# Swapping residues in a minibinder against a MoaD/ThiS family protein

The binder covers a patch of exposed strands and neighboring loops on its target, a MoaD/ThiS family protein from Chloroflexota. Nonpolar side chains and charged groups share this surface.

Target sequence: MNIHLRLHGRLRDKLPAVQKGRVVLVLPEGATAAEVLAAVGLQDEYVLLAINEEHESELSQALQEGDSVEVFLPSAGG

Starting minibinder, 67 residues: SEEDEFEALLNNEDLIKELAKLSPGEFEKALRSILGSGLSSAMIREALRIHKIYKRYYDRKARAAAQ

A model of the two together, with the target as the first chain:
């Protein structure tokens, strides 16, 4: 299952700068937003999520093939 | 480049925190003042979408602190 991840703000430091915070993750079918966060080391951070440009997504929400996930880190951790 | 400055502005956590306090119209004016006439309609739409996400978070946080 291919998930289109976009990291915002200082989260972009987890990827080479040329990628501008964008990466395609390959995850098992039925993977959740929590597993996306774990894949990039954010399981212990409070983040904001937008799935397919929709706010208020839950970490337990199962993803579908080709879903877009955006992650924002509010300055509370900064 | 103008795209690099746009990305840097939207991903500056201290600046985004302050800009999130603005209304959408005020935020757009601030962007045009900082980046000038180089902003495309697509860049403005993207910035307003990101602003909405941050503004909802900070508004929710402020509401919670008031209770």
């Amino acid at each position: 299952m291919n998930i289109h991840l976009r990291l915002h703000g200082r989260l972009r430091d987890k990827l080479p700068a040329v990628q501008k915070g964008r990466v395609v993750l390959v995850l098992p079918e039925g993977a959740t937003a929590a597993e996306v966060l774990a894949a990039v080391g954010l399981q212990d951070e409070y983040v904001l999520l937008a799935i397919n440009e929709e706010h208020e997504s839950e970490l337990s929400q199962a993803l579908q093939e080709g879903d877009s996930v955006e992650v924002f880190l509010p300055s509370a951790g900064g | 480049s103008e795209e690099d400055e746009f990305e840097a502005l939207l991903n500056n956590e201290d600046l985004i925190k302050e800009l999130a306090k603005l209304s959408p119209g005020e935020f757009e004016k601030a962007l045009r003042s900082i980046l000038g006439s180089g902003l495309s309609s697509a860049m403005i739409r993207e910035a307003l979408r990101i602003h909405k996400i941050y503004k909802r978070y900070y508004d929710r946080k402020a509401r919670a602190a008031a209770q």

At the outset, binder helix 4 lies across target His8, Leu48 and Phe72, while helices 1 and 2 meet the stretch from target Gly9 to Arg12. Every structure and binding outcome here is a prediction, with no measurement behind it. Each mutant is made from, and compared with, the best design so far, called the reference.

## E7I and I53K

Binder Glu7, in helix 1, forms a salt bridge with target Arg12, and binder Ile53, in helix 4, rests on target Leu48 and Phe72. The model output for E7I with I53K is impaired binding. No reliable pose emerges. A lost ion pair or a charge pressed against nonpolar surface could be responsible.

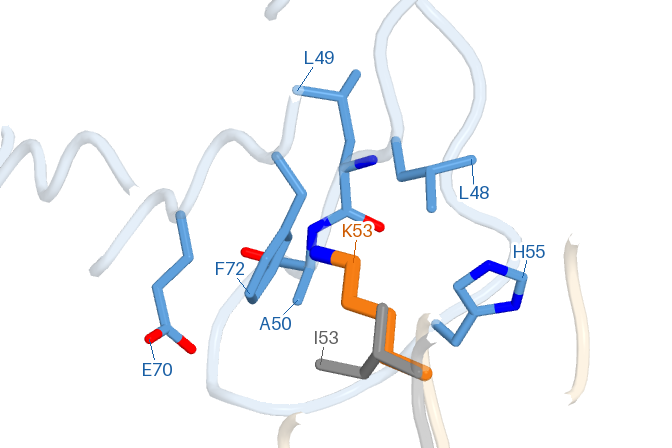
I53K overlaid on the reference pose near target Leu48 and Phe72, with the old side chain gray, the new one orange and target residues blue. These views use one predicted model apiece and draw its polar contacts as dashes; the description keeps to bonds found in a majority of the models.

## Y57L

Binder Tyr57, in helix 4, lies against target Tyr46, Leu48 and Pro74. Set against the reference, Y57L is predicted to be worse. The binder's placement becomes uncertain, perhaps because leucine cannot cover the same surface as the ring.

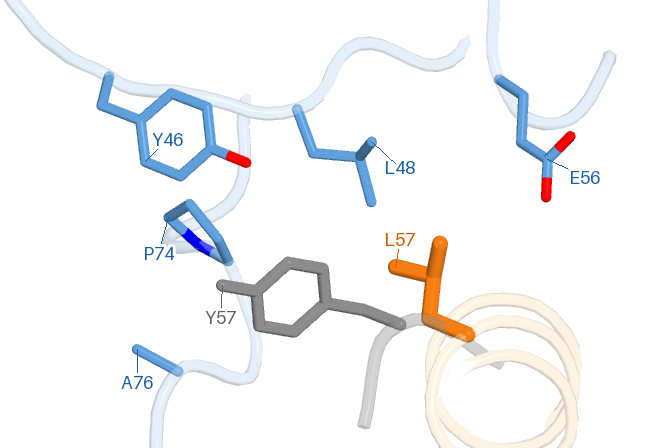
Y57L beside target Tyr46, Leu48 and Pro74.

## E46F and I50W

On binder helix 4, Glu46 pairs with target Arg6, and Ile50 sits against target His8 and Phe72. At a quick look, E46F with I50W seems to hurt predicted binding. There is no dependable pose to inspect, but charge loss and crowding are both plausible causes.

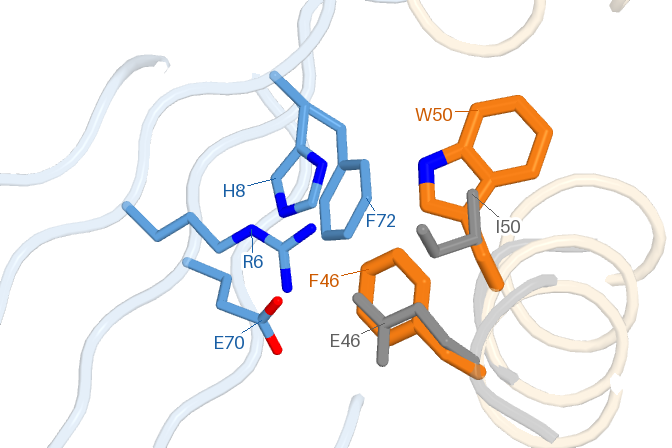
E46F and I50W overlaid on the reference pose by target Arg6, His8 and Phe72.

## E46Q

This swap neutralizes binder Glu46, the partner of target Arg6, while keeping its size. In the calculation, E46Q appears to compromise binding. The complex is left poorly defined, which suggests that the negative charge itself matters.

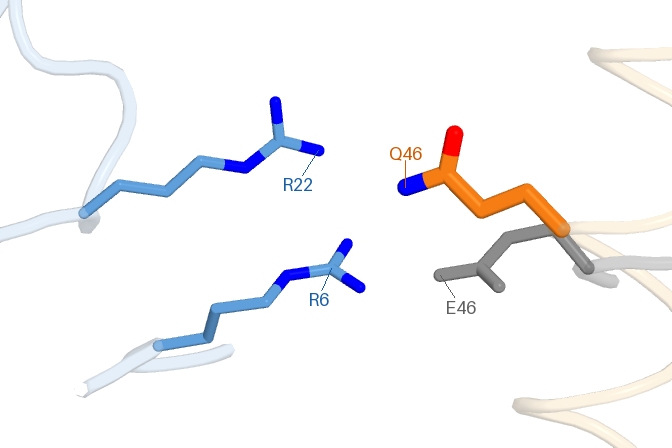
E46Q with target Arg6 and Arg22.

## Y54S

Binder Tyr54, in helix 4, leans on target Phe72. Introducing Y54S lowers the predicted affinity. No convincing pose remains, and serine is probably too small and polar to cover the target's ring.

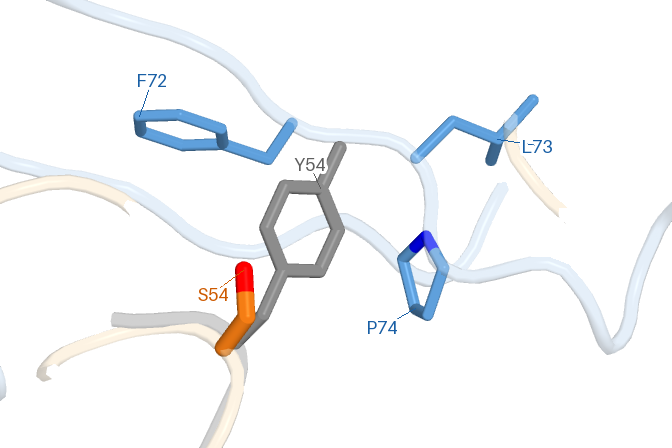
Y54S overlaid on the reference pose near target Phe72, Leu73 and Pro74.

## N11M, K17P and E46Q

Binder Asn11, in helix 1, hydrogen-bonds to the backbone of target Gly9. Binder Lys17, in helix 2, grazes target Ser75, and binder Glu46 pairs with target Arg6. The N11M, K17P and E46Q mutant is modelled as a weaker binder than the reference. Its pose is unresolved. E46Q already hurts alone, so the other swaps cannot be judged, although proline generally disrupts helices.

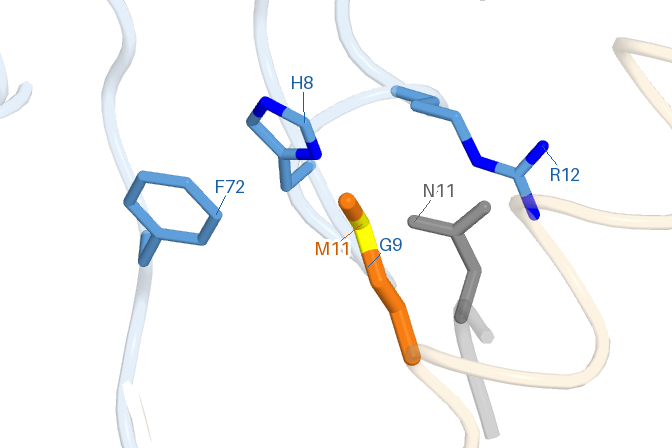
N11M overlaid on the reference pose by target His8, Gly9 and Arg12.

## E7Q, K29T and Y54L

Binder Glu7 pairs with target Arg12, binder Tyr54 touches target Phe72, and binder Lys29, in helix 3, has no lasting target contact. For E7Q, K29T and Y54L together, the model reports improved binding, and this mutant becomes the reference.

The pose shifts. Binder Gln7 hydrogen-bonds to target His8 and the Gly9 backbone, binder Leu54 still covers target Phe72, and binder Thr29 remains unengaged. Binder Asp4 now pairs with target Arg12 and binder Leu10 reaches target His8, while binder Asn11 loses its bond to target Gly9. Glutamine's ability to both donate and accept hydrogen bonds may help, but no single swap can claim the gain.

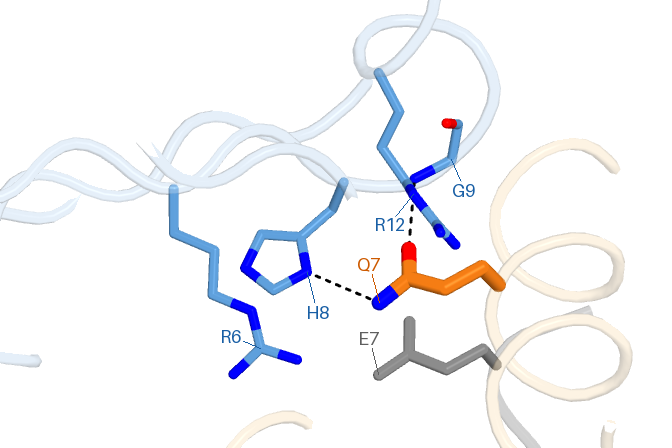
E7Q among target His8, Gly9 and Arg12.

## E46Q and R60Q

Binder Glu46 bridges to target Arg6 but also lies near the like-charged target Glu70. Binder Arg60, in helix 4, just brushes target His55. Compared with the reference, E46Q with R60Q computes as worse. The glutamines hydrogen-bond to target Arg6 and His55, respectively. As the single E46Q swap suggests, a neutral group is probably a poor substitute for the acid.

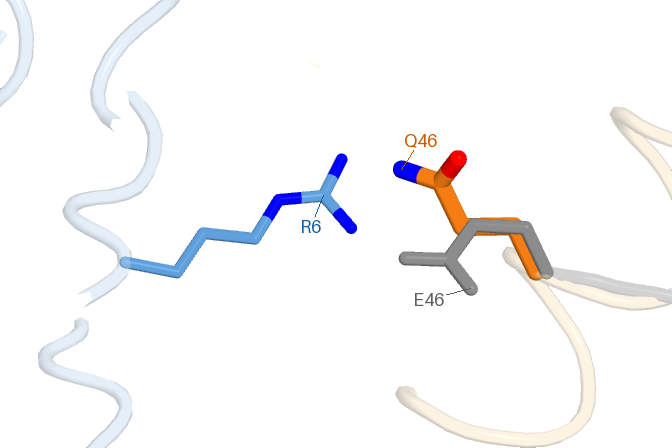
E46Q facing target Arg6.

## M43L and E46D

Binder Met43, in helix 4, makes no consistent target contact, and binder Glu46 sits near target Arg6 and Glu70. On a first read, M43L with E46D seems to help predicted binding, and both swaps are kept.

Binder Leu43 stays out of contact. Binder Asp46 holds the salt bridge without the close approach to target Glu70, and binder Arg60 gains a hydrogen bond to target His55. Reduced repulsion is a reasonable explanation, though M43L may contribute.

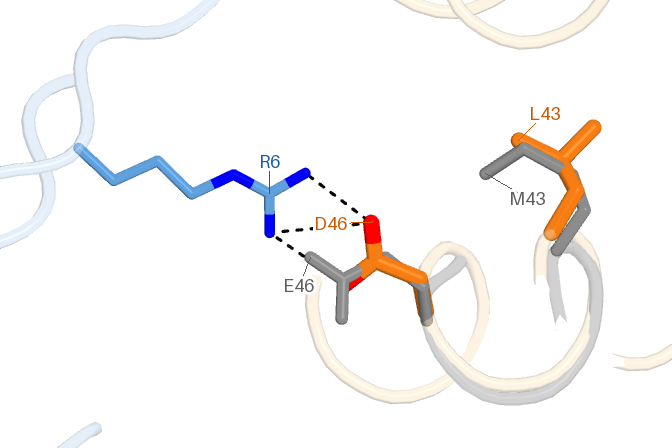
E46D and M43L, shown with target Arg6.

## E13T

Binder Glu13, in helix 2, only skims the target loop from Leu73 to Ala76. According to the prediction, E13T appears to boost binding greatly, and it joins the reference.

Binder Thr13 nestles against target Leu73, Pro74 and Ser75. Binder Lys17 also settles on target Ser75, and binder Tyr57 on target Pro74. A short, uncharged side chain probably lets the loop fit more closely.

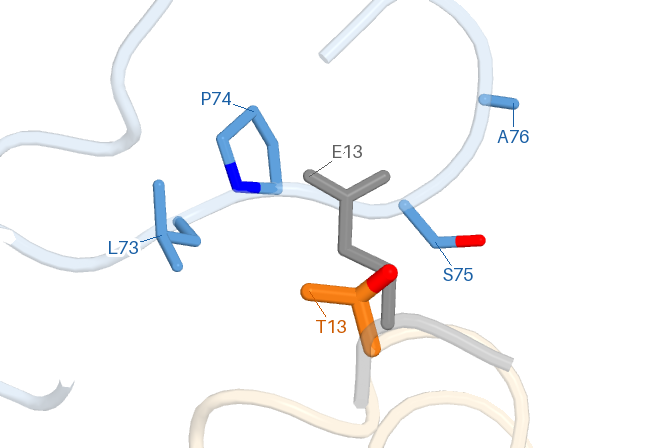
E13T beside target Leu73, Pro74 and Ser75.

## Y58M

Binder Tyr58, in helix 4, lies on target Ser75 and hydrogen-bonds to its backbone. Putting Y58M into the binder lowers its expected affinity. Methionine scarcely reaches the loop, and binder Tyr57 loses contact with target Pro74. The tyrosine's ring and hydroxyl likely help hold this loop.

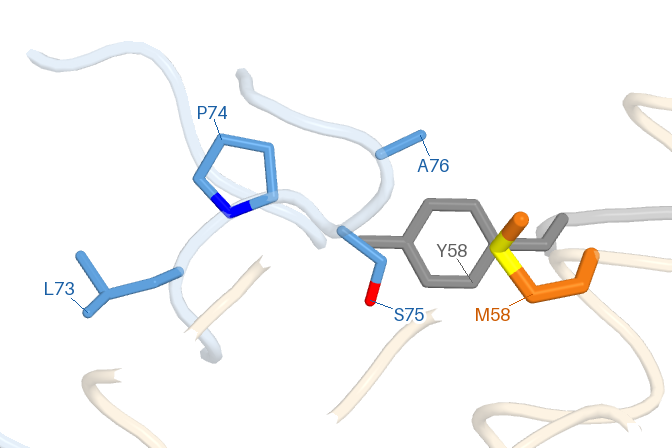
Y58M near target Pro74, Ser75 and Ala76.

## R60Y

Binder Arg60 now hydrogen-bonds to target His55. The R60Y mutant is predicted to bind more strongly than the reference, and replaces it. Binder Tyr60 lies against the same histidine, so ring-to-ring contact may suit this spot better than a bond from a flexible, charged side chain.

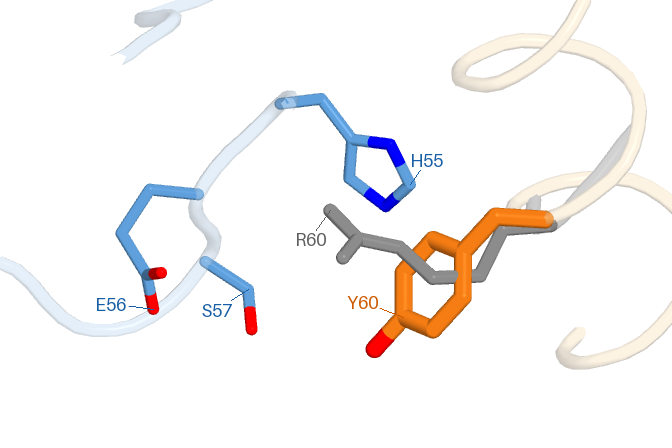
R60Y with target His55, Glu56 and Ser57.

## I50Y

Binder Ile50 contacts target His8 and Phe72. The model output for I50Y is severely impaired binding. Yet tyrosine keeps those partners and adds a hydrogen bond to target Arg6, so the contacts do not explain the drop. Strain from the larger ring is one possibility.

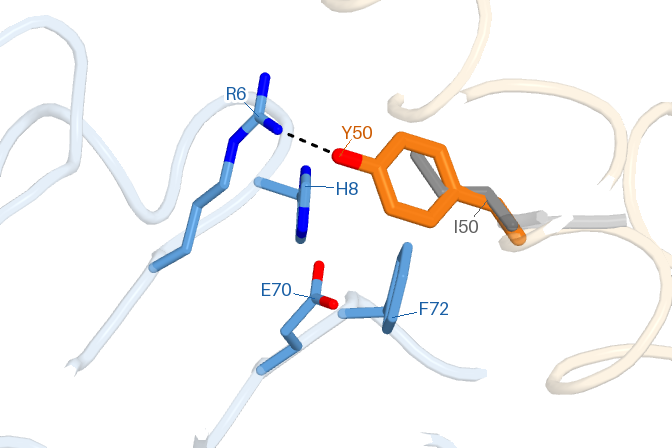
I50Y among target Arg6, His8, Glu70 and Phe72.

## D4Y, I50H and Y57L

Binder Asp4, in helix 1, forms salt bridges with target Arg12 and Lys20. Binder Ile50 covers target His8 and Phe72, and binder Tyr57 touches target Leu48, His55 and Pro74. Against the reference, D4Y with I50H and Y57L is predicted to be far worse. No trustworthy pose results. Losing ion pairs and nonpolar packing together could account for that.

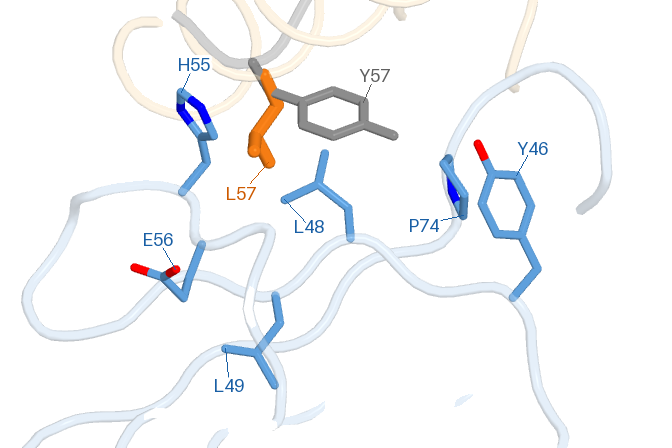
Y57L overlaid on the reference pose near target Leu48, His55 and Pro74.

## T13F and Y58E

Binder Thr13 fits against target Leu73 through Ser75, and binder Tyr58 bonds to the backbone of that serine. At first glance, T13F with Y58E seems to hurt predicted binding badly. The binder cannot be placed with confidence. Phenylalanine may crowd the loop, while charged glutamate lacks tyrosine's ring and hydrogen-bond donor.

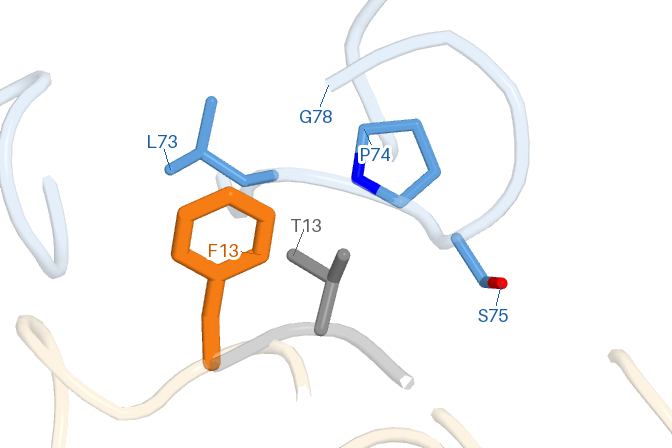
T13F overlaid on the reference pose by target Leu73, Pro74 and Ser75.

## Y57M

Binder Tyr57 spans target Leu48, His55 and Pro74. As computed, Y57M appears to compromise binding. Methionine touches target Leu48, Leu49, Ala50 and His55 but leaves Pro74, and binder Asp14 and Lys17 lose their hold on target Ser75. A broad ring may be needed to engage strand and loop together.

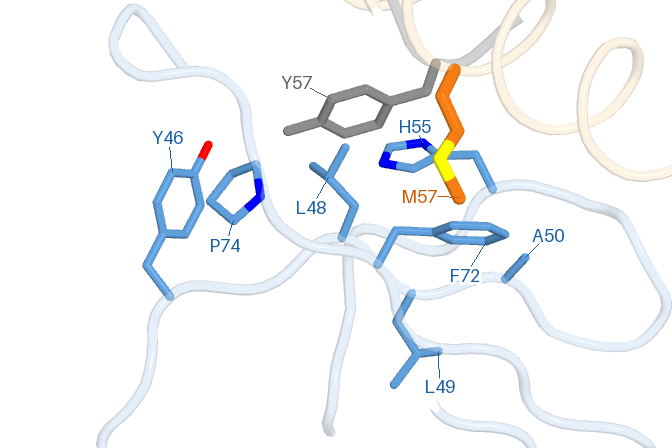
Y57M with target Leu48, Ala50, His55 and Pro74.

## Q7L and Y57L

Binder Gln7 hydrogen-bonds to target His8 and Gly9, while binder Tyr57 rests on target Leu48, His55 and Pro74. Introducing Q7L and Y57L sharply lowers the modelled affinity. Binder Leu7 touches only target Arg12, and binder Leu57 meets target Ala50, His55 and Phe72. Y57L alone hurts in the starting design, and the missing hydrogen bonds probably add to the cost.

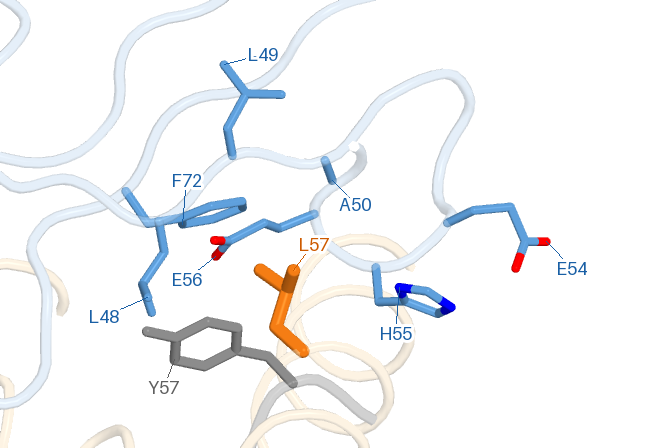
Y57L near target Leu48, Ala50, His55 and Phe72.

## D14E and L54Y

Binder Asp14, in helix 2, hydrogen-bonds to target Ser75, and binder Leu54 sits on target Phe72. The mutant with D14E and L54Y is expected to bind more weakly than the reference.

Binder Glu14 loses the bond and merely grazes target Ala76. The restored tyrosine contacts target Leu48 and Phe72 and bonds to the backbone of target Leu73. The longer acid may fit poorly, but these swaps are not tested separately.

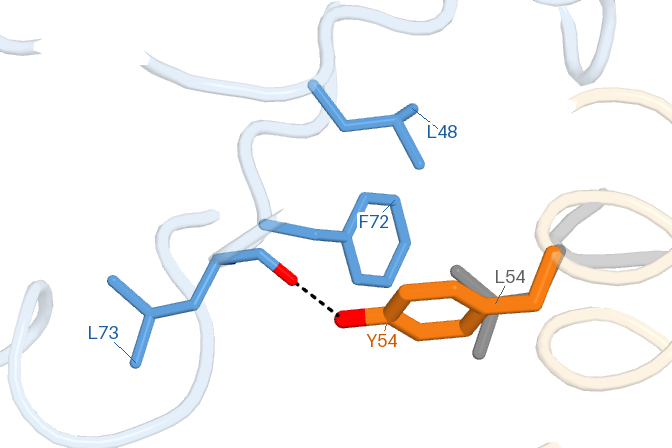
L54Y beside target Leu48, Phe72 and Leu73.

## E5A, Y57H and Y60R

Binder Glu5, in helix 1, has no regular target partner. Binder Tyr57 covers target Leu48, His55 and Pro74, and binder Tyr60 shares that histidine. For E5A, Y57H and Y60R, the model returns impaired binding. Binder His57 retains only target Leu48, and binder Arg60 pairs with target Glu56. Reduced aromatic packing is the likely cause, consistent with the single swaps at 57 and 60.

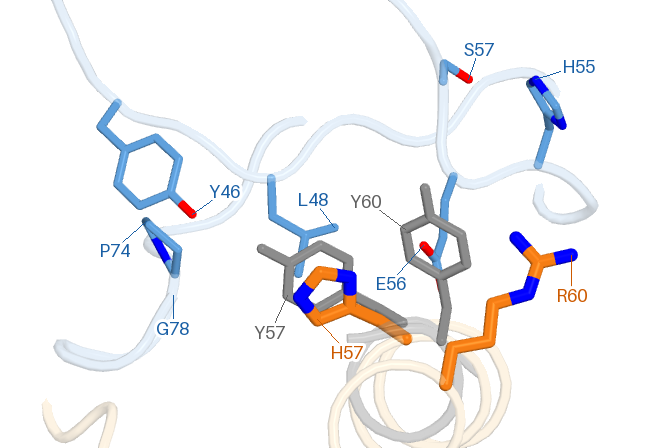
Y57H and Y60R near target Leu48, His55, Glu56 and Pro74.

## The resulting design

The best design carries E7Q, E13T, K29T, M43L, E46D, Y54L and R60Y. It is predicted to bind far better than the starting design, with a confidently modelled interface.

Final sequence: SEEDEFQALLNNTDLIKELAKLSPGEFETALRSILGSGLSSALIRDALRIHKILKRYYDYKARAAAQ

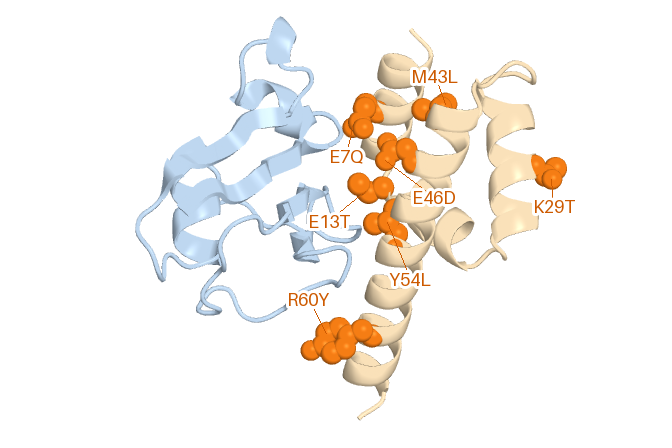
The whole final complex, with the target pale blue, the binder pale orange and side chains that differ from the start as orange spheres.

## What this target wants from a binder

At the center, the predictions favor medium-sized nonpolar side chains over target Phe72, here binder Ile50, Ile53 and Leu54. Farther along helix 4 they favor tyrosines: binder Tyr57 across target Leu48, His55 and Pro74, binder Tyr58 at the backbone of target Ser75, and binder Tyr60 against target His55. A compact threonine at binder position 13, facing the target's Leu73 to Ser75 loop, gives the largest predicted gain from a single swap.

Among polar contacts, the predictions favor an acid at binder position 46 for target Arg6, possibly best kept short near target Glu70. Binder Asp4 pairs with target Arg12 and Lys20, binder Gln7 bonds to target His8 and Gly9, and binder Asp14 bonds to target Ser75, though support for these three comes only from combined swaps.

In the binder, the predictions argue against neutralizing position 46, placing a bulky ring at 50, shrinking 54 to serine, or replacing the tyrosines at 57 and 58. A charge at 53 and a large residue at 13 are also suspect, on less direct evidence.